# A helical minibinder against a glyoxalase-like protein

The starting design is an 87-residue, three-helix minibinder that lays its first helix across a glyoxalase-like domain-containing protein from Actinomycetes. All structures and binding effects here come from computer prediction, with no laboratory testing.

Target: MREHPSEPVLDHVVLAARRHEDIDEQLAELGLTAGSGRVIPGAGLSNVVVAIGSQLLEIHYPDGSPVAEGAPPYASLQRKALAANPGTTLAPVAWVVRYGTEDALRAASERAGYPVVAVPAEPPNNAPYLMGAFGAAFDRPWLPMFIHWTNAPHMPPTLADDHGRKPNAGWLGLDVSAPDDAILGWCGGEPAGVRVESGNAGPLRVWLHRDGAEPKAIGLPPTIR

Starting design: MRVSYLALRLMYLQQRLHIFKKGGGSPEEIRRLRKALKKFEEELKRELDEVREKASSSSSSSDSEPLAKSLARLIAEAKKLLEELDR

Here is the predicted structure of the unmutated complex.
Amino acid sequence: MREHPSEPVLDHVVLAARRHEDIDEQLAELGLTAGSGRVIPGAGLSNVVVAIGSQLLEIHYPDGSPVAEGAPPYASLQRKALAANPGTTLAPVAWVVRYGTEDALRAASERAGYPVVAVPAEPPNNAPYLMGAFGAAFDRPWLPMFIHWTNAPHMPPTLADDHGRKPNAGWLGLDVSAPDDAILGWCGGEPAGVRVESGNAGPLRVWLHRDGAEPKAIGLPPTIR
Amino acid sequence: MRVSYLALRLMYLQQRLHIFKKGGGSPEEIRRLRKALKKFEEELKRELDEVREKASSSSSSSDSEPLAKSLARLIAEAKKLLEELDR
């Protein structure tokens, strides 16, 4: 996929799982590898990251840990997404678009009315980035958050694990239910890799694309066509 | 520990404070925000203490210095938010 530095592109999708085992089953079915789960401090959730080409899946599951007072309502978003998708293994929750330059990220964030947060590198697994519009999806699930990878502006970090770092082959697609022009106005352009349907439900379907293969739904049953 | 998630939580708390300063929060919401900020500052201090303790007992202190600096900055920002909330 050709990427223009000032244009938004789909960077990653957040999915909810009911159990860690559901993640393992879906990844095995799709032939995907992931890093170890990592606790999200204060959220009551852990995060599994799956690198696919230059993009990521973030898959959240309840880990039994306590929810910190005043923490972002990750668990509430997860529950809502799962309740709206009772027949799925993984439910889409939120999404993030990438800008190839710091200036584009900051312009989008200023337009959205959200501050920019600089997130430092956290070796070996986490590259540094700028984040914008964090938390927009808590109220308006159709709106993406913004990211700019400061160390590798055109590439997300590779997934690291105990055995090495290997992004899976392929790329992601996303269908989103959103009010007319809401995403265009929010992002300052139409995000590459995203198809928009009229509505207000937010992310609907996540697709795995690979050369020489039919696209496969991630988490949603493909037989409902 | 994932400093990125701590930075994002600080951002979220800052956004909530900004909304409440514009008259968008009830007294109960403001009280909960104050409590959350105080607990968050304590959490950050514990994380910083852990990073510094590991550095002093290890020969690889250069890897922990940027992390400690980031945590110290987050602590300073949390203190500023608490001061703003009390105005």
């Amino acid at each position: 996929m050709r990427e223009h530095p000032s244009e938004p592109v789909l960077d990653h999708v957040v999915l909810a799982a009911r159990r860690h085992e559901d993640i393992d089953e879906q990844l095995a079915e799709l032939g995907l590898t992931a890093g170890s789960g990592r606790v999200i401090p204060g959220a009551g959730l852990s995060n599994v990251v799956v690198a696919i080409g230059s993009q990521l899946l973030e898959i959240h599951y309840p880990d039994g840990s306590p929810v910190a007072e005043g923490a972002p309502p990750y668990a509430s978003l997860q529950r809502k997404a799962l309740a709206a998708n009772p027949g799925t293994t993984l439910a889409p929750v939120a999404w993030v678009v990438r800008y190839g330059t710091e200036d584009a990220l900051r312009a989008a964030s200023e337009r959205a009315g959200y501050p920019v947060v600089a997130v430092p590198a956290e070796p070996p697994n986490n590259a540094p980035y700028l984040m914008g519009a964090f938390g927009a999806a808590f109220d308006r699930p159709w709106l993406p958050m913004f990211i700019h990878w400061t160390n590798a502006p055109h590439m997300p970090p590779t997934l690291a694990d105990d055995h090495g770092r290997k992004p899976n082959a392929g790329w992601l697609g996303l269908d989103v239910s959103a009010p007319d022009d809401a995403i265009l106005g929010w992002c300052g352009g139409e995000p590459a890799g995203v198809r928009v349907e009229s509505g207000n439900a937010g992310p609907l379907r996540v697709w795995l694309h690979r050369d020489g293969a039919e696209p496969k739904a991630i988490g949603l049953p493909p037989t409902i066509r | 520990m994932r400093v990125s998630y701590l930075a994002l939580r600080l951002m979220y708390l800052q956004q909530r404070l900004h909304i409440f300063k514009k008259g968008g929060g009830s007294p109960e919401e403001i009280r909960r925000l104050r409590k959350a900020l105080k607990k968050f500052e304590e959490e950050l201090k514990r994380e910083l203490d852990e990073v510094r303790e590991k550095a002093s007992s290890s020969s690889s202190s250069s890897d922990s210095e940027p992390l400690a600096k980031s945590l110290a900055r987050l602590i300073a920002e949390a203190k500023k938010l608490l001061e703003e909330l009390d105005r």

The binder's N-terminus lies by the target's Arg38 and Pro41. Along helix 1, binder Tyr5 hydrogen-bonds to target Asn47, Leu8 rests on target Met131 and Phe134, and Tyr12 covers the target's Ala71–Pro73 loop. Each new design mutates the best binder so far, called the incumbent.

## Helix 1 and its neighbours

Should M1I and R9K be adopted, the target is predicted to be held far more weakly. Binder Met1 originally touches target Pro41, and Arg9 meets target Ala71 and Pro72. The variant has no reliable pose, so contacts cannot explain the loss.

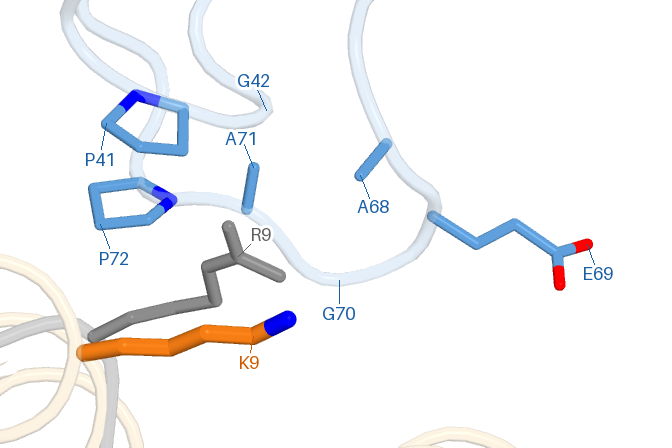
R9K near target Pro41, Ala71 and Pro72, with the old side chain gray, the new one orange and target residues blue. Dashes in these pictures mark polar contacts in a single prediction; only those that persist from model to model count as bonds in the text.

So, the M11A/P66F variant versus the incumbent: it is predicted to bind tighter, and takes over. Ala11 keeps target Val117 but gives up Pro115 and Phe134, while Phe66 brings a new helix 3 contact with target Pro123. Aromatic rings suit proline surfaces, though either mutation could supply the gain.

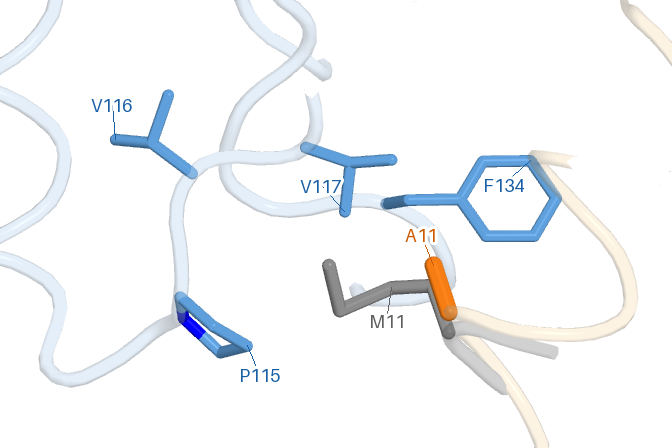
M11A beside target Pro115, Val117 and Phe134.

In the Y12M/K35A/F66L/L67P variant, predicted recognition is far poorer than in the incumbent. Met12 loses target Ala71 and Pro73, and Ala35 loses the salt bridge to target Glu69. Leu66 and Pro67 both leave target Pro123, and proline may also distort helix 3.

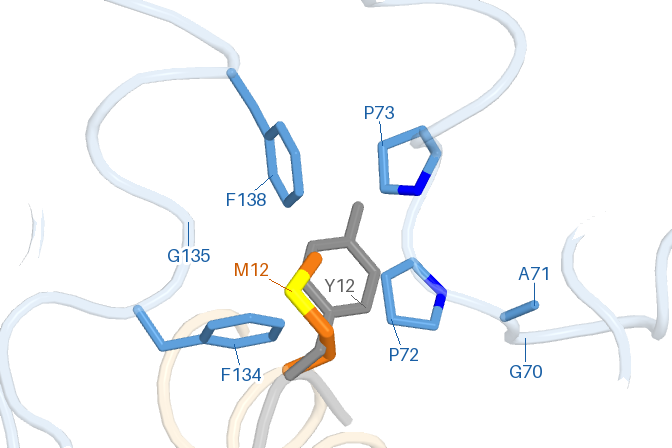
Y12M beside target Ala71, Pro72, Pro73 and Phe138.

It seems that R2N and Y5D, placed in the incumbent, are unfavorable to predicted binding. Asn2 loses a backbone hydrogen bond to target Glu122. Asp5 forms a salt bridge with target Arg38 but gives up tyrosine's hydrogen bond to target Asn47, perhaps a poor trade.

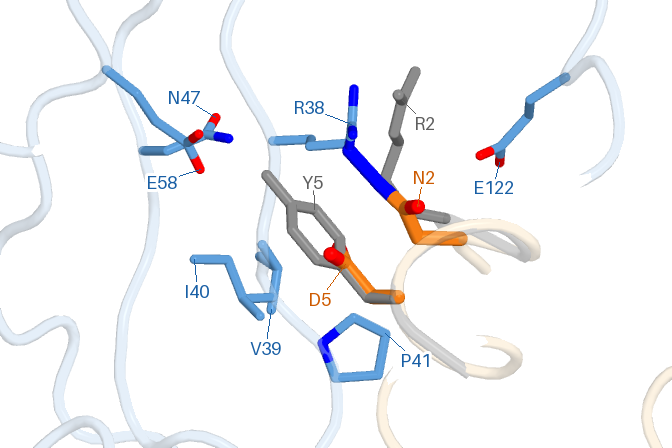
Y5D and R2N among target Arg38, Pro41, Asn47 and Glu122.

Should A7V and Y12L be adopted, a weaker hold is expected. Val7, like alanine, only grazes the target around Val117–Pro120. Leu12 retains target Pro72 and Phe134 but loses Ala71, Pro73 and Phe138. As with methionine, an aliphatic chain covers less of this patch than the ring does.

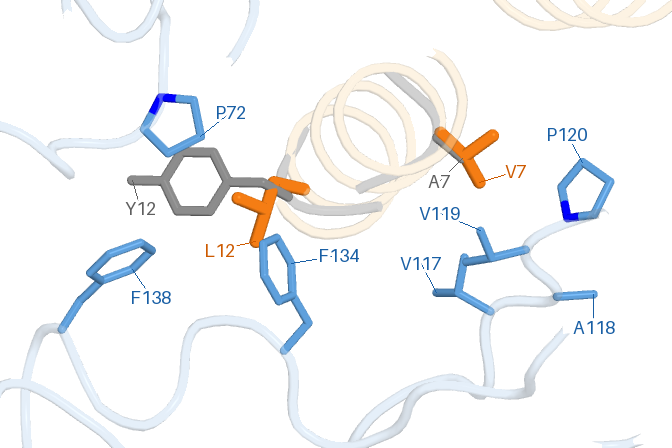
Y12L and A7V with target Pro72, Val119, Phe134 and Phe138.

## The target's proline-rich loops and Tyr74

Set against the incumbent, the V3H/R9W/H18R/E84T variant is computed to bind tighter and replaces it. Trp9 trades arginine's hydrogen bond to the target's Pro41 backbone for one to Gly70, and spreads over Pro41, Gly42, Ala68 and Gly70–Pro72. A flat indole plausibly suits these small residues, although its contribution is not isolated. His3 keeps valine's contacts with target Glu122, Arg18 reaches target Pro115, and Thr84 stays clear. The binder's salt bridges to target Glu69 disappear.

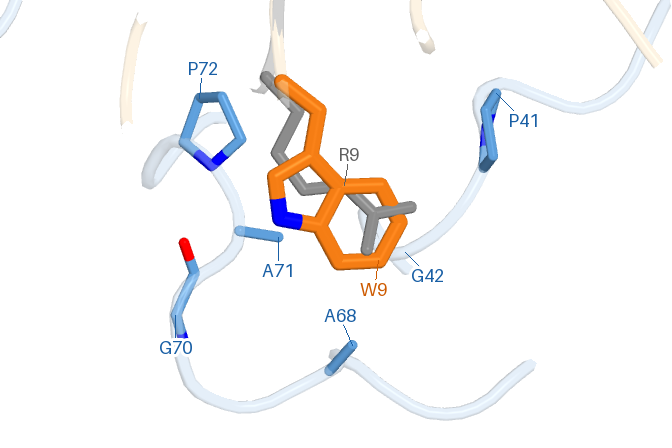
R9W among target Pro41, Gly42, Gly70 and Pro72.

With Y5D and I19R, modelled recognition is poorer than in the incumbent. Position 19 makes no lasting contact either way. Binder Tyr5 now hydrogen-bonds to target Asn47 and Glu58 and lies against Ile40, Pro41 and Tyr74. Of these, Asp5 keeps only Pro41, and its salt bridge to target Arg38 apparently cannot compensate.

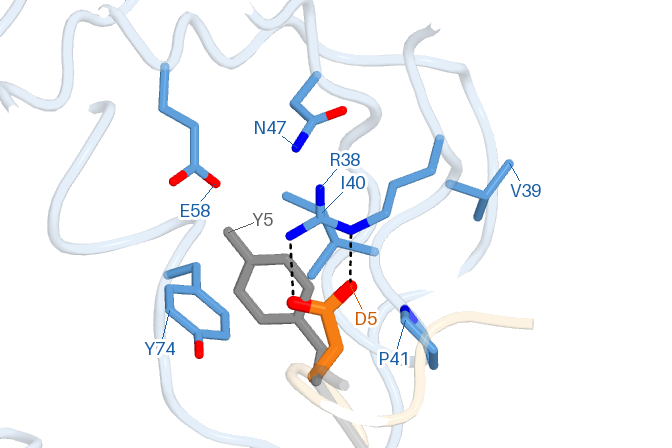
Y5D among target Arg38, Asn47, Glu58 and Tyr74.

L8E and F66L together appear unfavorable to computed binding. Glu8 hydrogen-bonds to target Tyr74 but loses Val119, and places a charge against nonpolar Met131 and Phe134, probably at a desolvation cost. Leu66 keeps target Pro123 but loses Ala121.

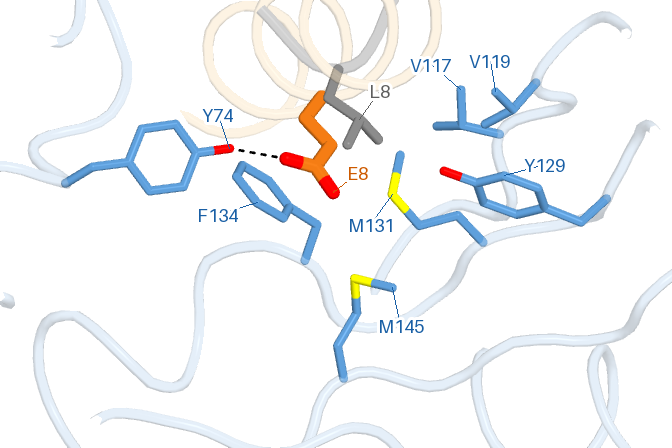
L8E among target Tyr74, Val119, Met131 and Phe134.

Should Y5E and F66W be adopted, the predicted hold becomes much weaker. Glu5 loses tyrosine's hydrogen bonds and brings its negative charge close to target Glu58. Trp66 adds target Glu122 to phenylalanine's contacts, so position 5 is the likelier cause.

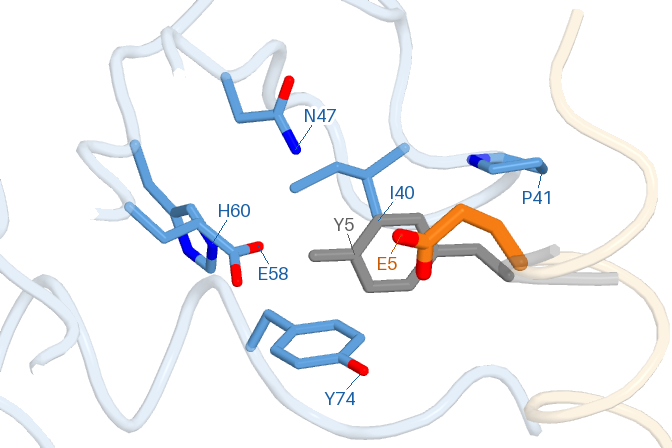
Y5E near target Asn47, Glu58 and Tyr74.

## The N-terminus and the target's Arg38

Between the R2N/K39S variant and the incumbent, predicted binding is tighter for the variant, which is carried forward. Asn2 removes a positive charge beside target Arg38 and keeps the backbone pairing with target Val39. Both Asn2 and binder Ser4 gain hydrogen bonds to target Asn126. Position 39 of the binder has no steady contact before or after. The earlier loss with R2N may therefore reflect the accompanying Y5D, although the background also differs.

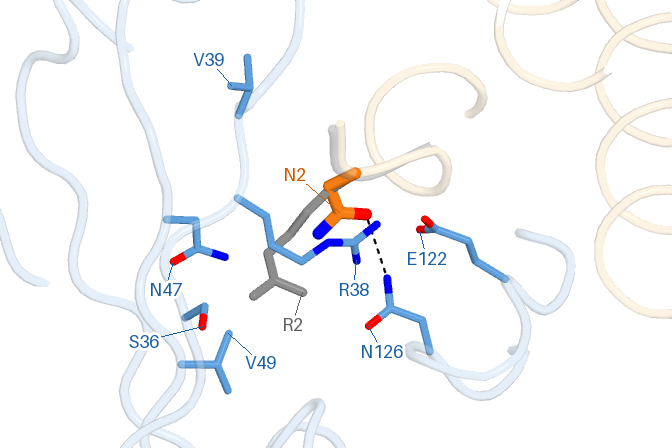
R2N beside target Arg38, Val39 and Asn126.

In the N2F/H3V/Y5D/K79E variant, expected recognition falls far below the incumbent's. Phe2 touches target Arg38 and Pro41 but loses the hydrogen bonds to Val39 and Asn126. Asp5 retains only target Pro41. Val3 preserves the contacts with target Glu122, and Glu79 is off the interface.

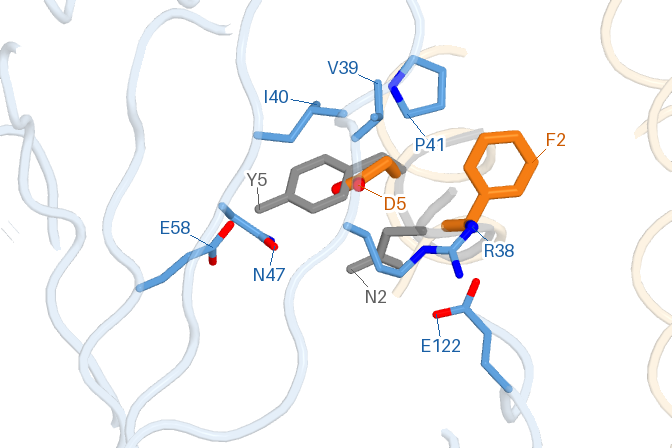
Y5D and N2F among target Arg38, Val39, Pro41 and Asn47.

It seems that M1L with A36K is strongly unfavorable to predicted binding. Leu1 touches target Val39 and Pro41 but lacks Met1's backbone hydrogen bond to Arg38. Lys36 presses on target Glu69 and Gly70, which alanine only brushes. Binder Ser4 and Tyr5 lose their bonds to target Asn126 and Asn47, suggesting a shifted fit.

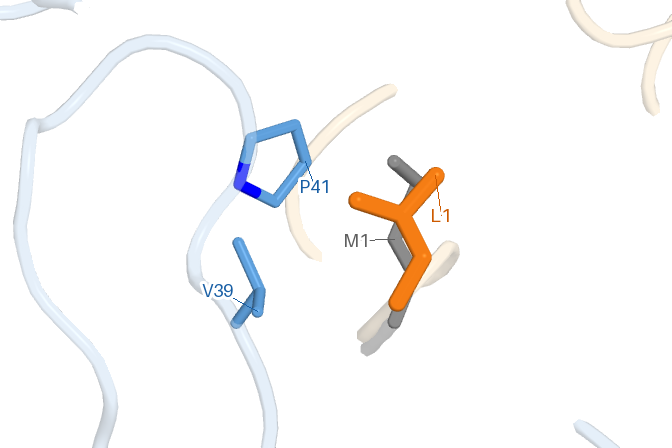
M1L beside target Val39 and Pro41.

Should Y5D and S64M be adopted, the modelled hold is far weaker. Neither residue at position 64 steadily meets the target. Asp5 again keeps only target Pro41, and the binder's N-terminal hydrogen bonds to target Arg38, Val39 and Ser4's partner Asn126 vanish. Tyr5 may help position that whole segment.

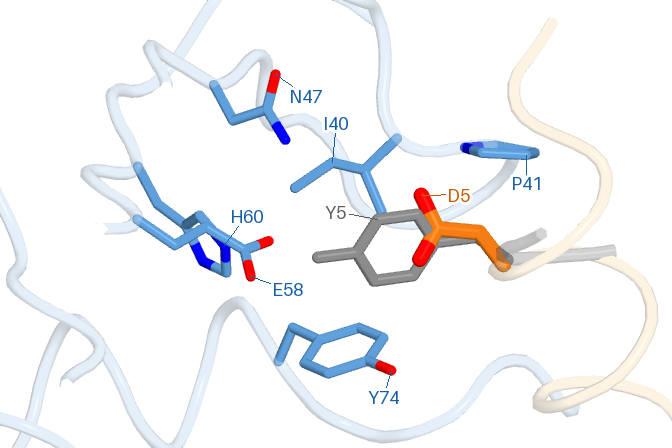
Y5D among target Pro41, Asn47, Glu58 and Tyr74.

## The flanks at target Glu69 and Val119

So, A36K/D63E versus the incumbent: the variant is predicted to bind more weakly. Glu63 touches target Pro123 just as aspartate does. Lys36 again meets target Glu69 and Gly70 without forming a salt bridge. Crowding is possible, but the contacts give no clear explanation.

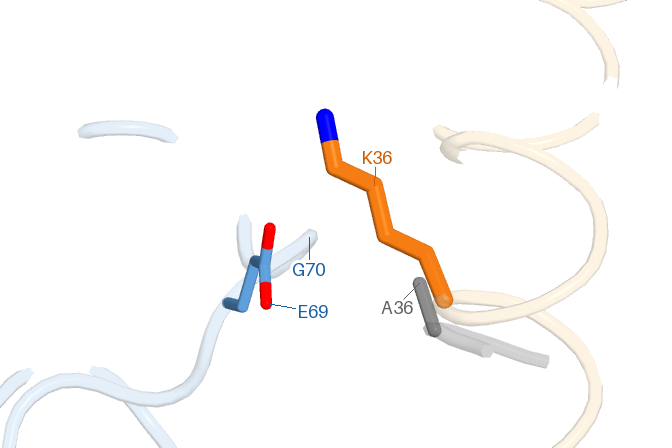
A36K beside target Glu69 and Gly70.

In the A7I/A36K variant, computed recognition is much poorer than in the incumbent. Ile7 adds target Pro120 to alanine's contact with Val119, and Lys36 sits as before. Binder Leu8 loses target Val119, while Met1 and Asn2 lose hydrogen bonds to target Arg38 and Asn126. The added bulk may displace helix 1.

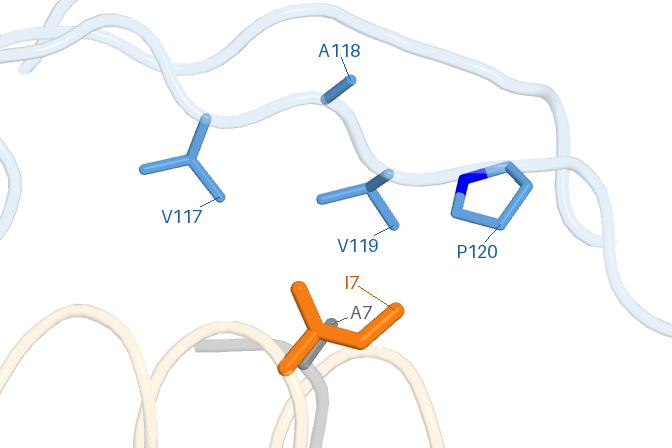
A7I beside target Val119 and Pro120.

## What the target wants

The best design carries R2N, V3H, R9W, M11A, H18R, K39S, P66F and E84T. It is predicted to bind far better than the start, with a confidently modelled interface.

Final design: MNHSYLALWLAYLQQRLRIFKKGGGSPEEIRRLRKALKSFEEELKRELDEVREKASSSSSSSDSEFLAKSLARLIAEAKKLLETLDR

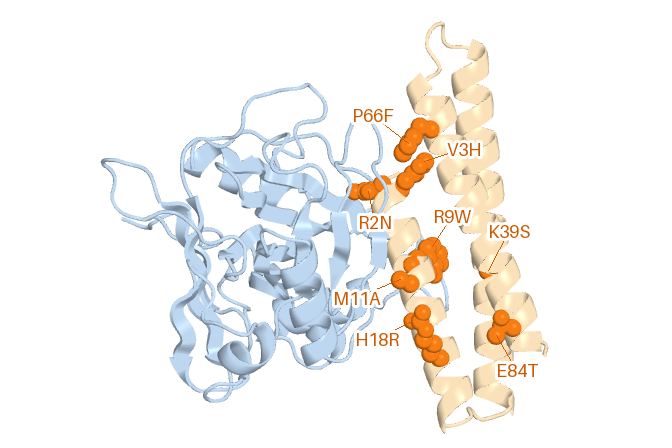
The final complex, with the target pale blue, the binder pale orange and side chains differing from the start as orange spheres.

Because mutations come in groups, individual preferences remain inferences. The predictions favor an aromatic face on helix 1: Tyr5 bonding to target Asn47 and Glu58, Trp9 spanning the target's Pro41 and Gly70 loops, and Tyr12 covering target Ala71–Pro73 and Phe138. Nonpolar Leu8 suits target Val119, Met131 and Phe134, with small alanines at binder positions 7 and 11. At the edges, they favor Met1, a neutral, polar Asn2 near target Arg38 and Asn126, and Phe66 against target Pro123.

The patterns to avoid, each seen only in designs predicted to bind more weakly, are acids at binder positions 5 or 8, aliphatic replacements for Tyr12, branched side chains at position 7 and lysine at position 36.